Shaping a nanobody to a fungal ACB domain

How can one protein surface satisfy both grease and charge? This site asks for both. Its helices carry leucines and tyrosines, which favor nonpolar company, alongside lysines, which favor acids, while nearby loops add charges of either sign. The target is an ACB (acyl-CoA-binding) domain-containing protein from the fungal group leotiomyceta, and the sequence may be just one domain of it. The binder is a nanobody of 113 residues. Every structure and binding outcome here is computed, not measured.

Target sequence: MVAQSAEFTKATEESKKLKSKPNNDQLLKLYALYKIGTGEDFSKATAPGMFDMTGKAKYNAWKAEVEKGTKPEDAQKEYVKFVEELKSSLGFNA

Starting nanobody: EVQLVESGGGVVQPGGSLRLSCVASRITFSSHDFAWYRQTPGNQRDWLATIFSFGLEMYADSVKGRFTVSRDNAKNTVYLQMNSLRPEDTALYYCRDDDDGYWGQGTLVTVSS

A model of the two together, with the target as the first chain:
Amino acid sequence: MVAQSAEFTKATEESKKLKSKPNNDQLLKLYALYKIGTGEDFSKATAPGMFDMTGKAKYNAWKAEVEKGTKPEDAQKEYVKFVEELKSSLGFNA
Amino acid sequence: EVQLVESGGGVVQPGGSLRLSCVASRITFSSHDFAWYRQTPGNQRDWLATIFSFGLEMYADSVKGRFTVSRDNAKNTVYLQMNSLRPEDTALYYCRDDDDGYWGQGTLVTVSS
């Protein structure tokens, strides 16, 4: 079980207040970092079915981040950093 | 035990709006991602939108700007708000739990004048 930092928790709330919506690649990056940052175990992930294109994209994004060796604590920090970048590039409704 | 029930389908004129609901019978609703699909006769199911457990959404290009997916974790419910409906949107609409792969029974939307 992975404790979530206050910064990470804040970032998940702030990502919902962006003025412009992130594109799908940005969303998949947030997804992958979120899964690792919350301690989800990729070895238990169900591989997507042949026709499940969005499930395939999510699975592959999560897998790629795991293969980089990203640890939960670092994923939380990277999530926070990425949300700050999105606030700058997409705008933020405080 | 696990059951997804879609509702809110019906007959609507072109340019109209409908709001679909998907009620899930699950303890783990808040940690799961959900998606909407639709199917026309003779075709495979097409992905429309995904609502992530962390509250963000993804959309297929064909519905971007017209459809909005949302969730209410207190009610174990996922919504699909459909605006500016076209005859091409006529289909059986399915809710899916992306984490477990379960599908609902579908709700029919007919867009016709």

Numbering runs sequentially along each chain, without an antibody scheme. In the starting model, the binder's CDR2 loop lays F52, F54, L56 and M58 against the target's helices. Binder D33, E57, D98 and D99 pair with target lysines, and binder R96 with target D52. Each design mutates the best sequence so far, called the parent sequence, and is compared with it.

Binder F54 rests against target L30, Y31 and Y34, and binder D98, in CDR3, forms a salt bridge with target K58. After F54R and D98G, is the target predicted to be bound more or less avidly?

Result: Far less avidly, it seems. No reliable bound arrangement emerges. A positive charge arrives among nonpolar side chains just as a salt bridge partner disappears, and either could be responsible.

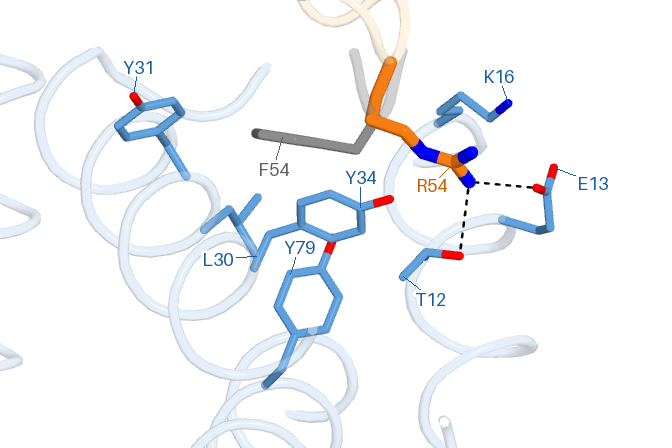
F54R near target L30, Y31 and Y34, with the old side chain gray, the new one orange and target residues blue. Here and below, any dashes link polar atoms that lie close in one sampled model; the description keeps to bonds found in a majority of the models.

Will the target be bound less tightly in the model after F54N alone, which replaces that same ring beside target L30, Y31 and Y34?

Result: Yes, less tightly. N54 only grazes target K16, and binder L56 loses its contact with that lysine. In this setting the amide apparently finds nothing to make up for the lost packing.

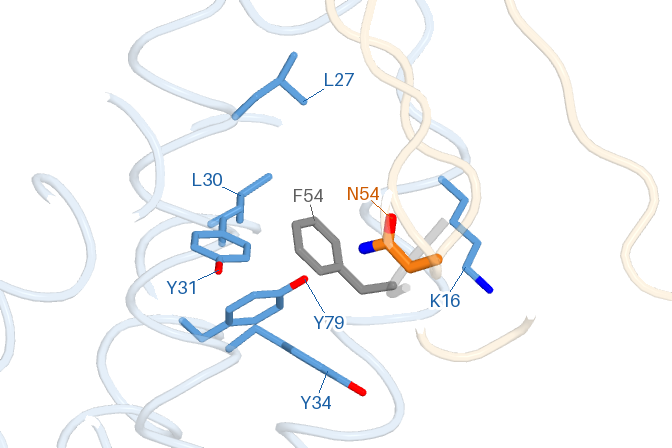
F54N with target K16, L30, Y31 and Y34.

Binder S53, in CDR2, just brushes target Y34. If S53A were the only difference from the parent sequence, would predicted binding remain the same?

Result: No, it would increase, and S53A is carried forward. Alanine brushes Y34 too, and binder M58 loses contact with target L28, so the contacts do not explain the gain.

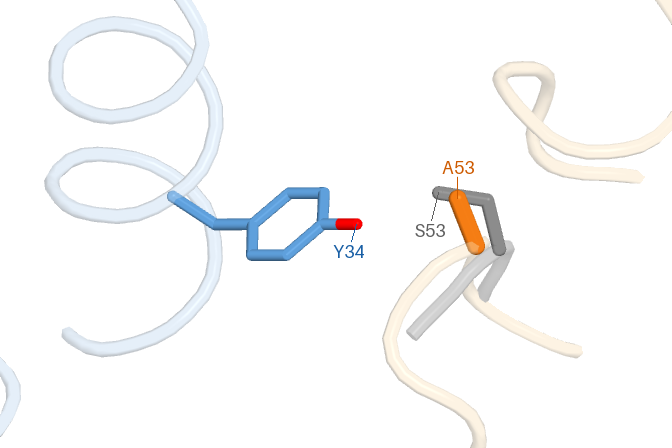
S53A beside target Y34.

Binder F54 still lies against target L30, Y31 and Y34, while binder Y59, also in CDR2, lightly touches target K21. Can we order F54S with Y59N without expecting to lose binding?

Result: Yes, predicted binding improves, and both join the parent sequence. S54 keeps contact with Y34, and N59 hydrogen-bonds to K21. Binder L56 gains target L30 and binder M58 regains target L28, though binder Q44 leaves target F51. The new bond and the repacking may outweigh the lost ring, but neither mutation can be credited separately.

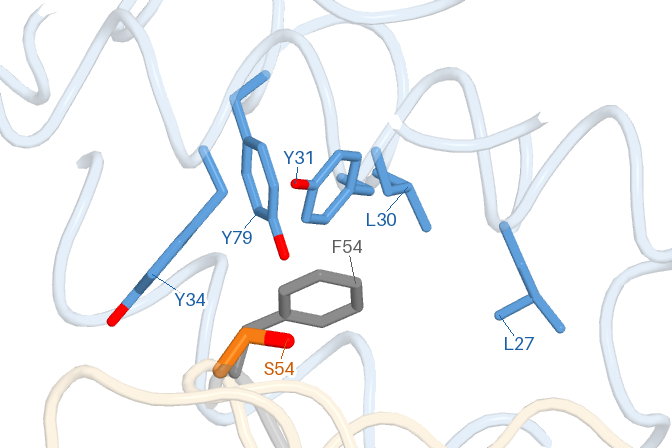
F54S with target L30, Y31 and Y34.

Binder A53 skims target Y34, and binder S54 sits against it. Do A53D and S54T hurt predicted binding?

Result: Yes, badly. Both positions still reach Y34, and new hydrogen bonds appear, including one involving the backbone between binder T54 and target K16. However, binder L56 loses target L30. An acid beside an aromatic ring may be costly, or threonine's branch may disturb the loop. Extra hydrogen bonds do not guarantee a better design.

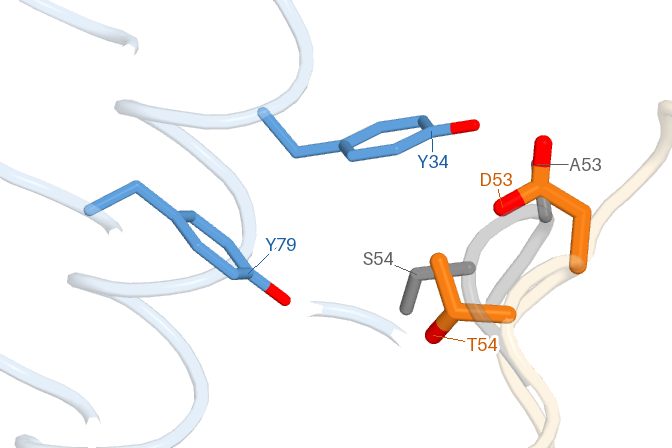
S54T and A53D with target Y34 and Y79.

Binder D99, in CDR3, forms a salt bridge with target K35. Does D99N compromise predicted binding relative to the parent sequence?

Result: No, it roughly matches it, and the parent keeps D99. The neutral amide makes only glancing contact with K35, so this bridge seems to contribute little, perhaps because water competes well for both charges.

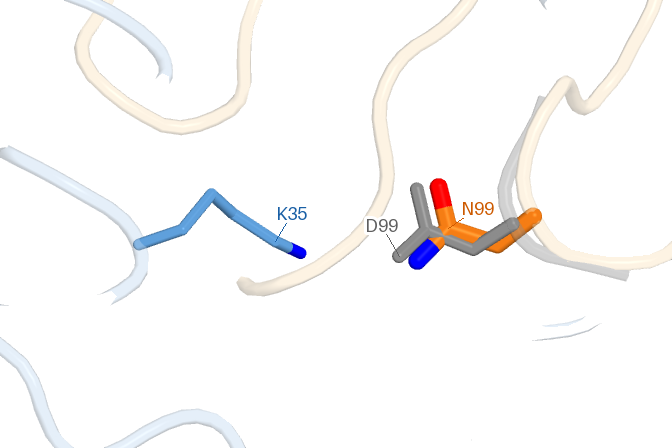
D99N beside target K35.

Binder G101, in CDR3, has no lasting contact with the target. After G101L, does the model have the nanobody binding more or less avidly?

Result: More avidly, it seems, and L101 is kept. It lightly touches target loop residues T46 and D52. Leucine may cover a little extra surface or steady a loop that glycine left flexible.

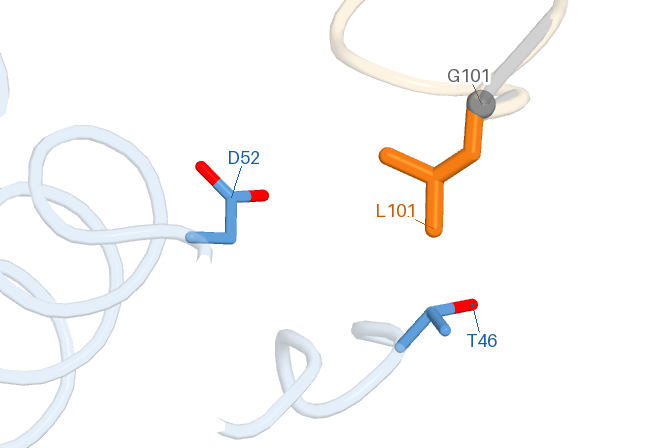
G101L with target T46 and D52.

Binder L56 nestles among target S15, K16, L27 and L30. Is the target expected to be bound less tightly after L56W?

Result: Yes, much less tightly. The model finds no convincing complex. The likely reason is that tryptophan's rigid double ring is too large for the space leucine fills.

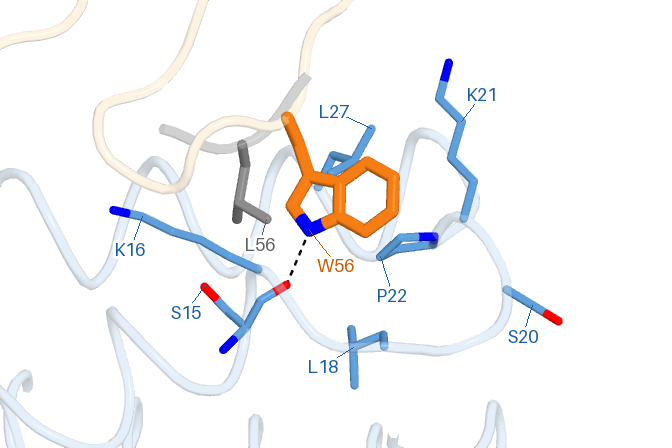
L56W with target S15, K16 and L27.

If L56T, at that same spot among target S15, K16, L27 and L30, were the only difference from the parent sequence, would computed binding remain the same?

Result: No, it would decrease. T56 hydrogen-bonds to S15 but gives up leucine's packing. A polar bond seems an incomplete substitute for nonpolar contact with the target's leucines.

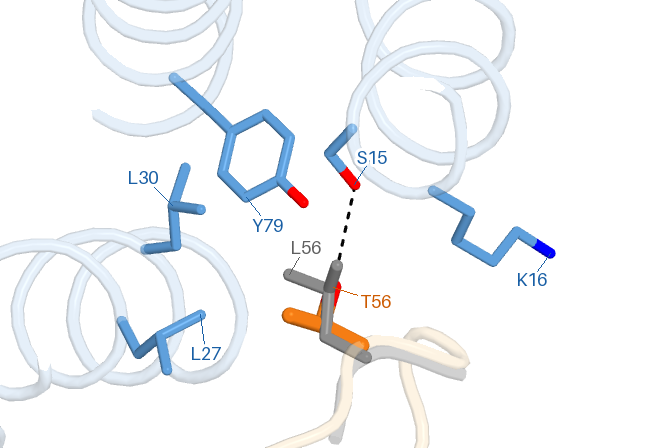
L56T with target S15, K16, L27 and L30.

Binder S31, in CDR1, grazes target K35 and E40, and binder L56 occupies its hollow by target L27 and L30. Can we order S31A with L56F and expect to keep binding?

Result: No, predicted binding drops sharply, with no dependable placement on the target. Crowding by the ring would fit the tryptophan result, although S31A may contribute.

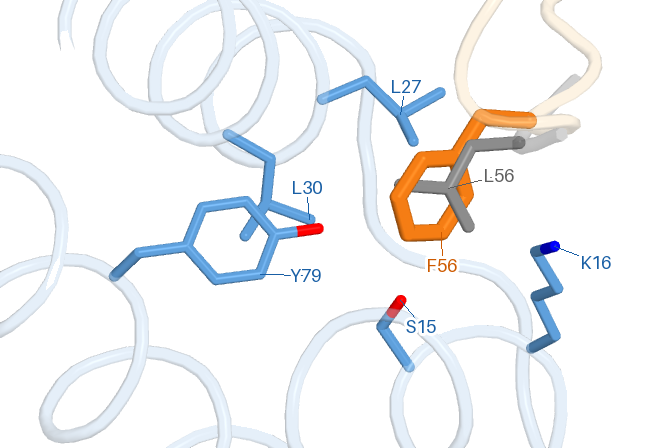
L56F with target S15, K16, L27 and L30.

Binder S54 contacts target Y34, whereas binder D100, in CDR3, has no steady partner. Do S54N and D100T hurt binding in the model?

Result: No, they help, and both are carried forward. N54 stays against Y34 and adds a hydrogen bond to target Y79, while T100 remains out of steady contact. That bond may help, as may the removal of an unpaired charge. Asparagine fared worse earlier, but it was then replacing phenylalanine, among different neighbors.

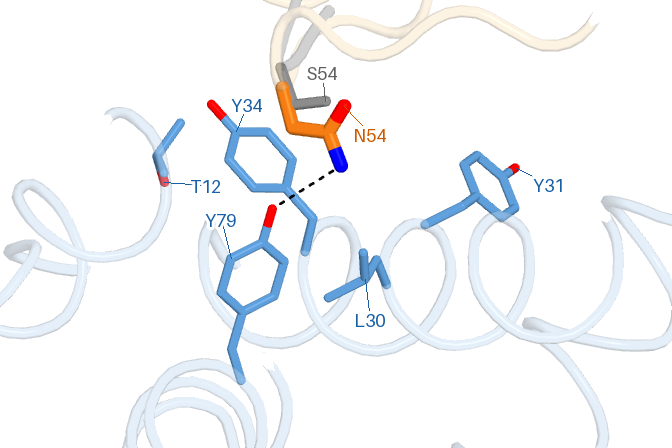
S54N with target Y34 and Y79.

Binder A53 brushes target Y34, and binder L101 brushes target T46 and D52. Do A53D and L101G compromise predicted binding?

Result: Yes, severely. D53 still only skims Y34, G101 loses touch with the target, and binder N54 loses its bond to target Y79. New contacts from binder Y37, W47 and M58 do not compensate. L101G undoes an earlier gain, and aspartate at 53 again accompanies a large loss, so both are suspects.

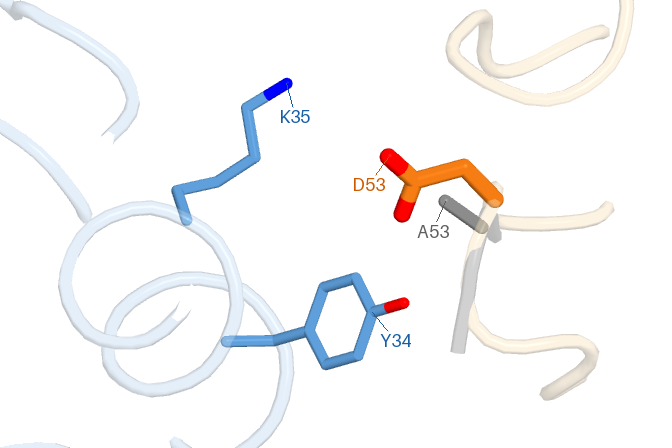
A53D with target Y34 and K35.

Binder S31 lies at the fringe of target K35 and E40, and binder D98 pairs with target K58. After S31G and D98V, is the target predicted to be bound more or less avidly?

Result: Far less avidly, it seems, and no trustworthy complex forms in the model. Valine cannot balance the lysine's charge, which is a plausible cause, though glycine could also loosen CDR1.

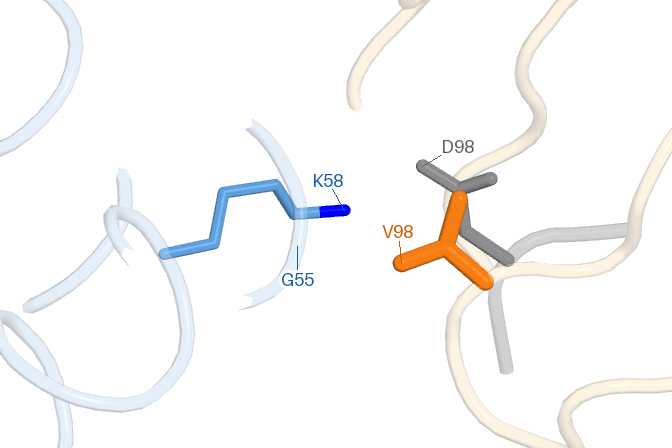
D98V with target G55 and K58.

Binder F52 leans on target Y31 and K58, the lysine that binder D98 also engages. Will modelled binding be less tight after F52W and D98F?

Result: Yes, far less tight. The model cannot settle on a bound position. Added bulk around K58 and loss of its acid partner could each be to blame.

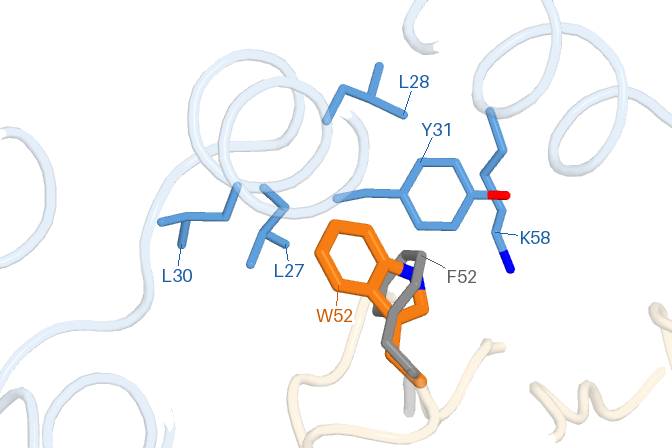
F52W with target Y31, K58 and nearby leucines.

Binder N54 contacts target Y34 and bonds to target Y79, while binder D98 bridges to target K58. If N54T and D98A were the only differences from the parent sequence, would predicted binding remain the same?

Result: No, it would fall greatly. T54 keeps Y34 but loses the Y79 bond, and A98 hardly reaches K58. A bond from binder Y37 to target D52 and closer packing of binder L101 on target T46 do not rescue it. Every replacement of D98 so far accompanies a large loss, though always with a second mutation.

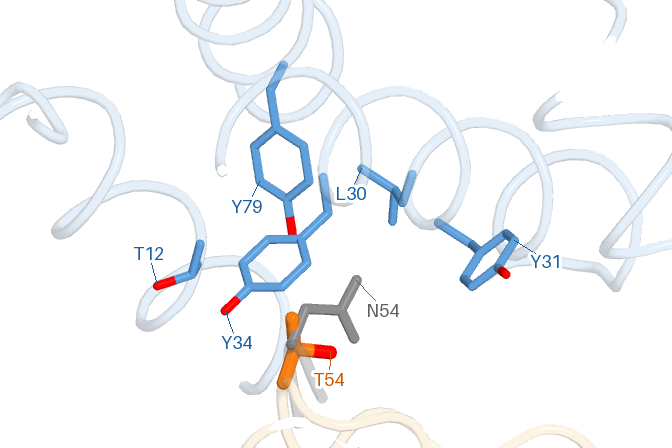
N54T with target Y34 and Y79.

Consider binder L56 again, held among target S15, K16, L27 and L30. Can we order L56A without expecting to lose binding?

Result: No, predicted binding drops steeply. Alanine keeps only a faint contact with L27, probably leaving the hollow underfilled. With both smaller and larger replacements faring worse, leucine's size and shape seem to matter.

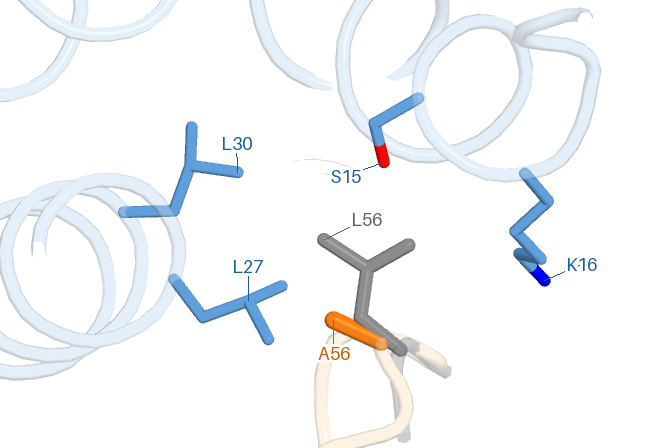
L56A with target S15, K16, L27 and L30.

Binder M58 lies against target N24 and L27, and binder N59 hydrogen-bonds to target K21. Do M58F and N59Y hurt predicted binding?

Result: Yes, greatly, and no credible complex emerges. A rigid ring may not fit where flexible methionine does, and restoring tyrosine presumably forfeits the K21 bond. Their shares cannot be separated.

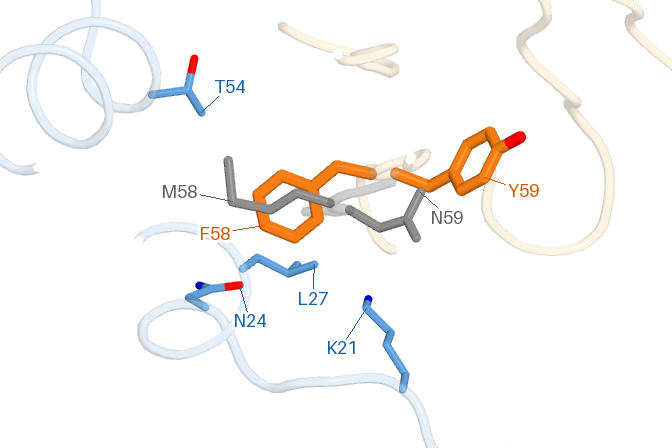
M58F and N59Y with target K21, N24 and L27.

Binder L56 fills the space by target S15, K16, L27 and L30, and binder L101 skims target T46 and D52. Do L56A and L101I together compromise computed binding?

Result: Yes, heavily. A56 scarcely meets L27, and I101 only grazes D52. L56A alone already gives a large loss, so we learn little about isoleucine beyond its failure to offset that.

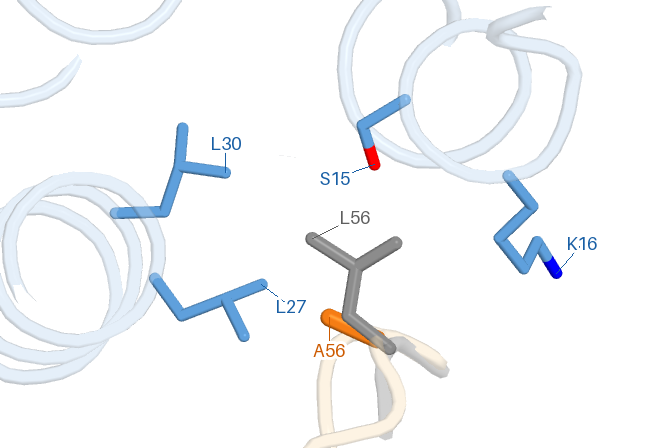
L56A amid target S15, K16, L27 and L30.

Binder F52 rests against target Y31 and K58. After F52M, is the nanobody expected to bind more or less avidly?

Result: Less avidly, it seems. M52 retains Y31 but not K58, and binder D33 also loses its packing against that lysine. The flat ring probably supports the lysine's side chain in a way that methionine cannot.

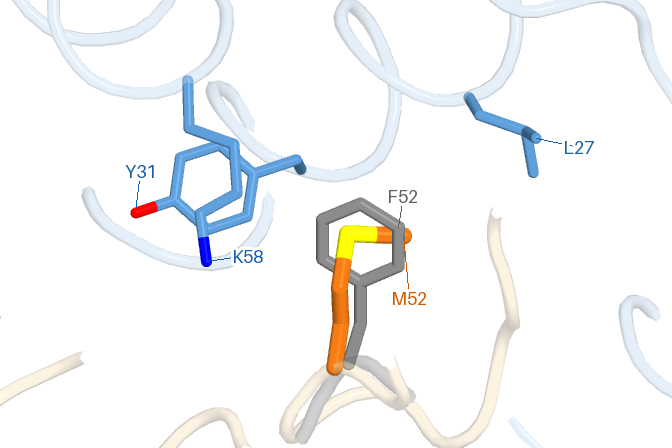
F52M with target L27, Y31 and K58.

The best design overall is therefore the one reached with S54N and D100T. It differs from the start by S53A, F54N, Y59N, D100T and G101L. Its predicted binding is far better than the start's, and its interface is modelled with confidence.

Final nanobody: EVQLVESGGGVVQPGGSLRLSCVASRITFSSHDFAWYRQTPGNQRDWLATIFANGLEMNADSVKGRFTVSRDNAKNTVYLQMNSLRPEDTALYYCRDDDTLYWGQGTLVTVSS

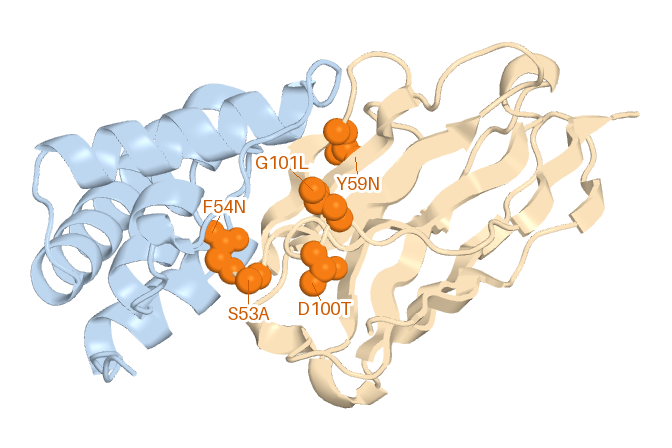
The final complex, with the target pale blue, the binder pale orange and side chains that differ from the start as orange spheres.

So what does this target want? The predictions favor a closely fitted CDR2. Binder position 56 wants leucine against target S15, K16, L27 and L30, and position 52 prefers phenylalanine against target Y31 and K58. Alanine suits position 53. The best design also has asparagines at 54 and 59, bonding to target Y79 and K21, and methionine at 58 against target N24 and L27, though the evidence for these comes from paired mutations. Leucine is favored over glycine at binder 101.

Around this core, the predictions favor keeping binder D98, which joins binder D33 in pairing with target K58. The bridge from binder D99 to target K35 appears dispensable. Binder E57 and R96 bridge to target K21 and D52, and framework W47 rests on target T54, but none of these is put to the test. The changes to avoid are shrinking or enlarging binder L56 and trading F52 for methionine. Less certainly, since each comes with another mutation, avoid removing the acid at 98, adding one at 53, putting threonine or arginine at 54, or introducing larger rings at 52 and 58.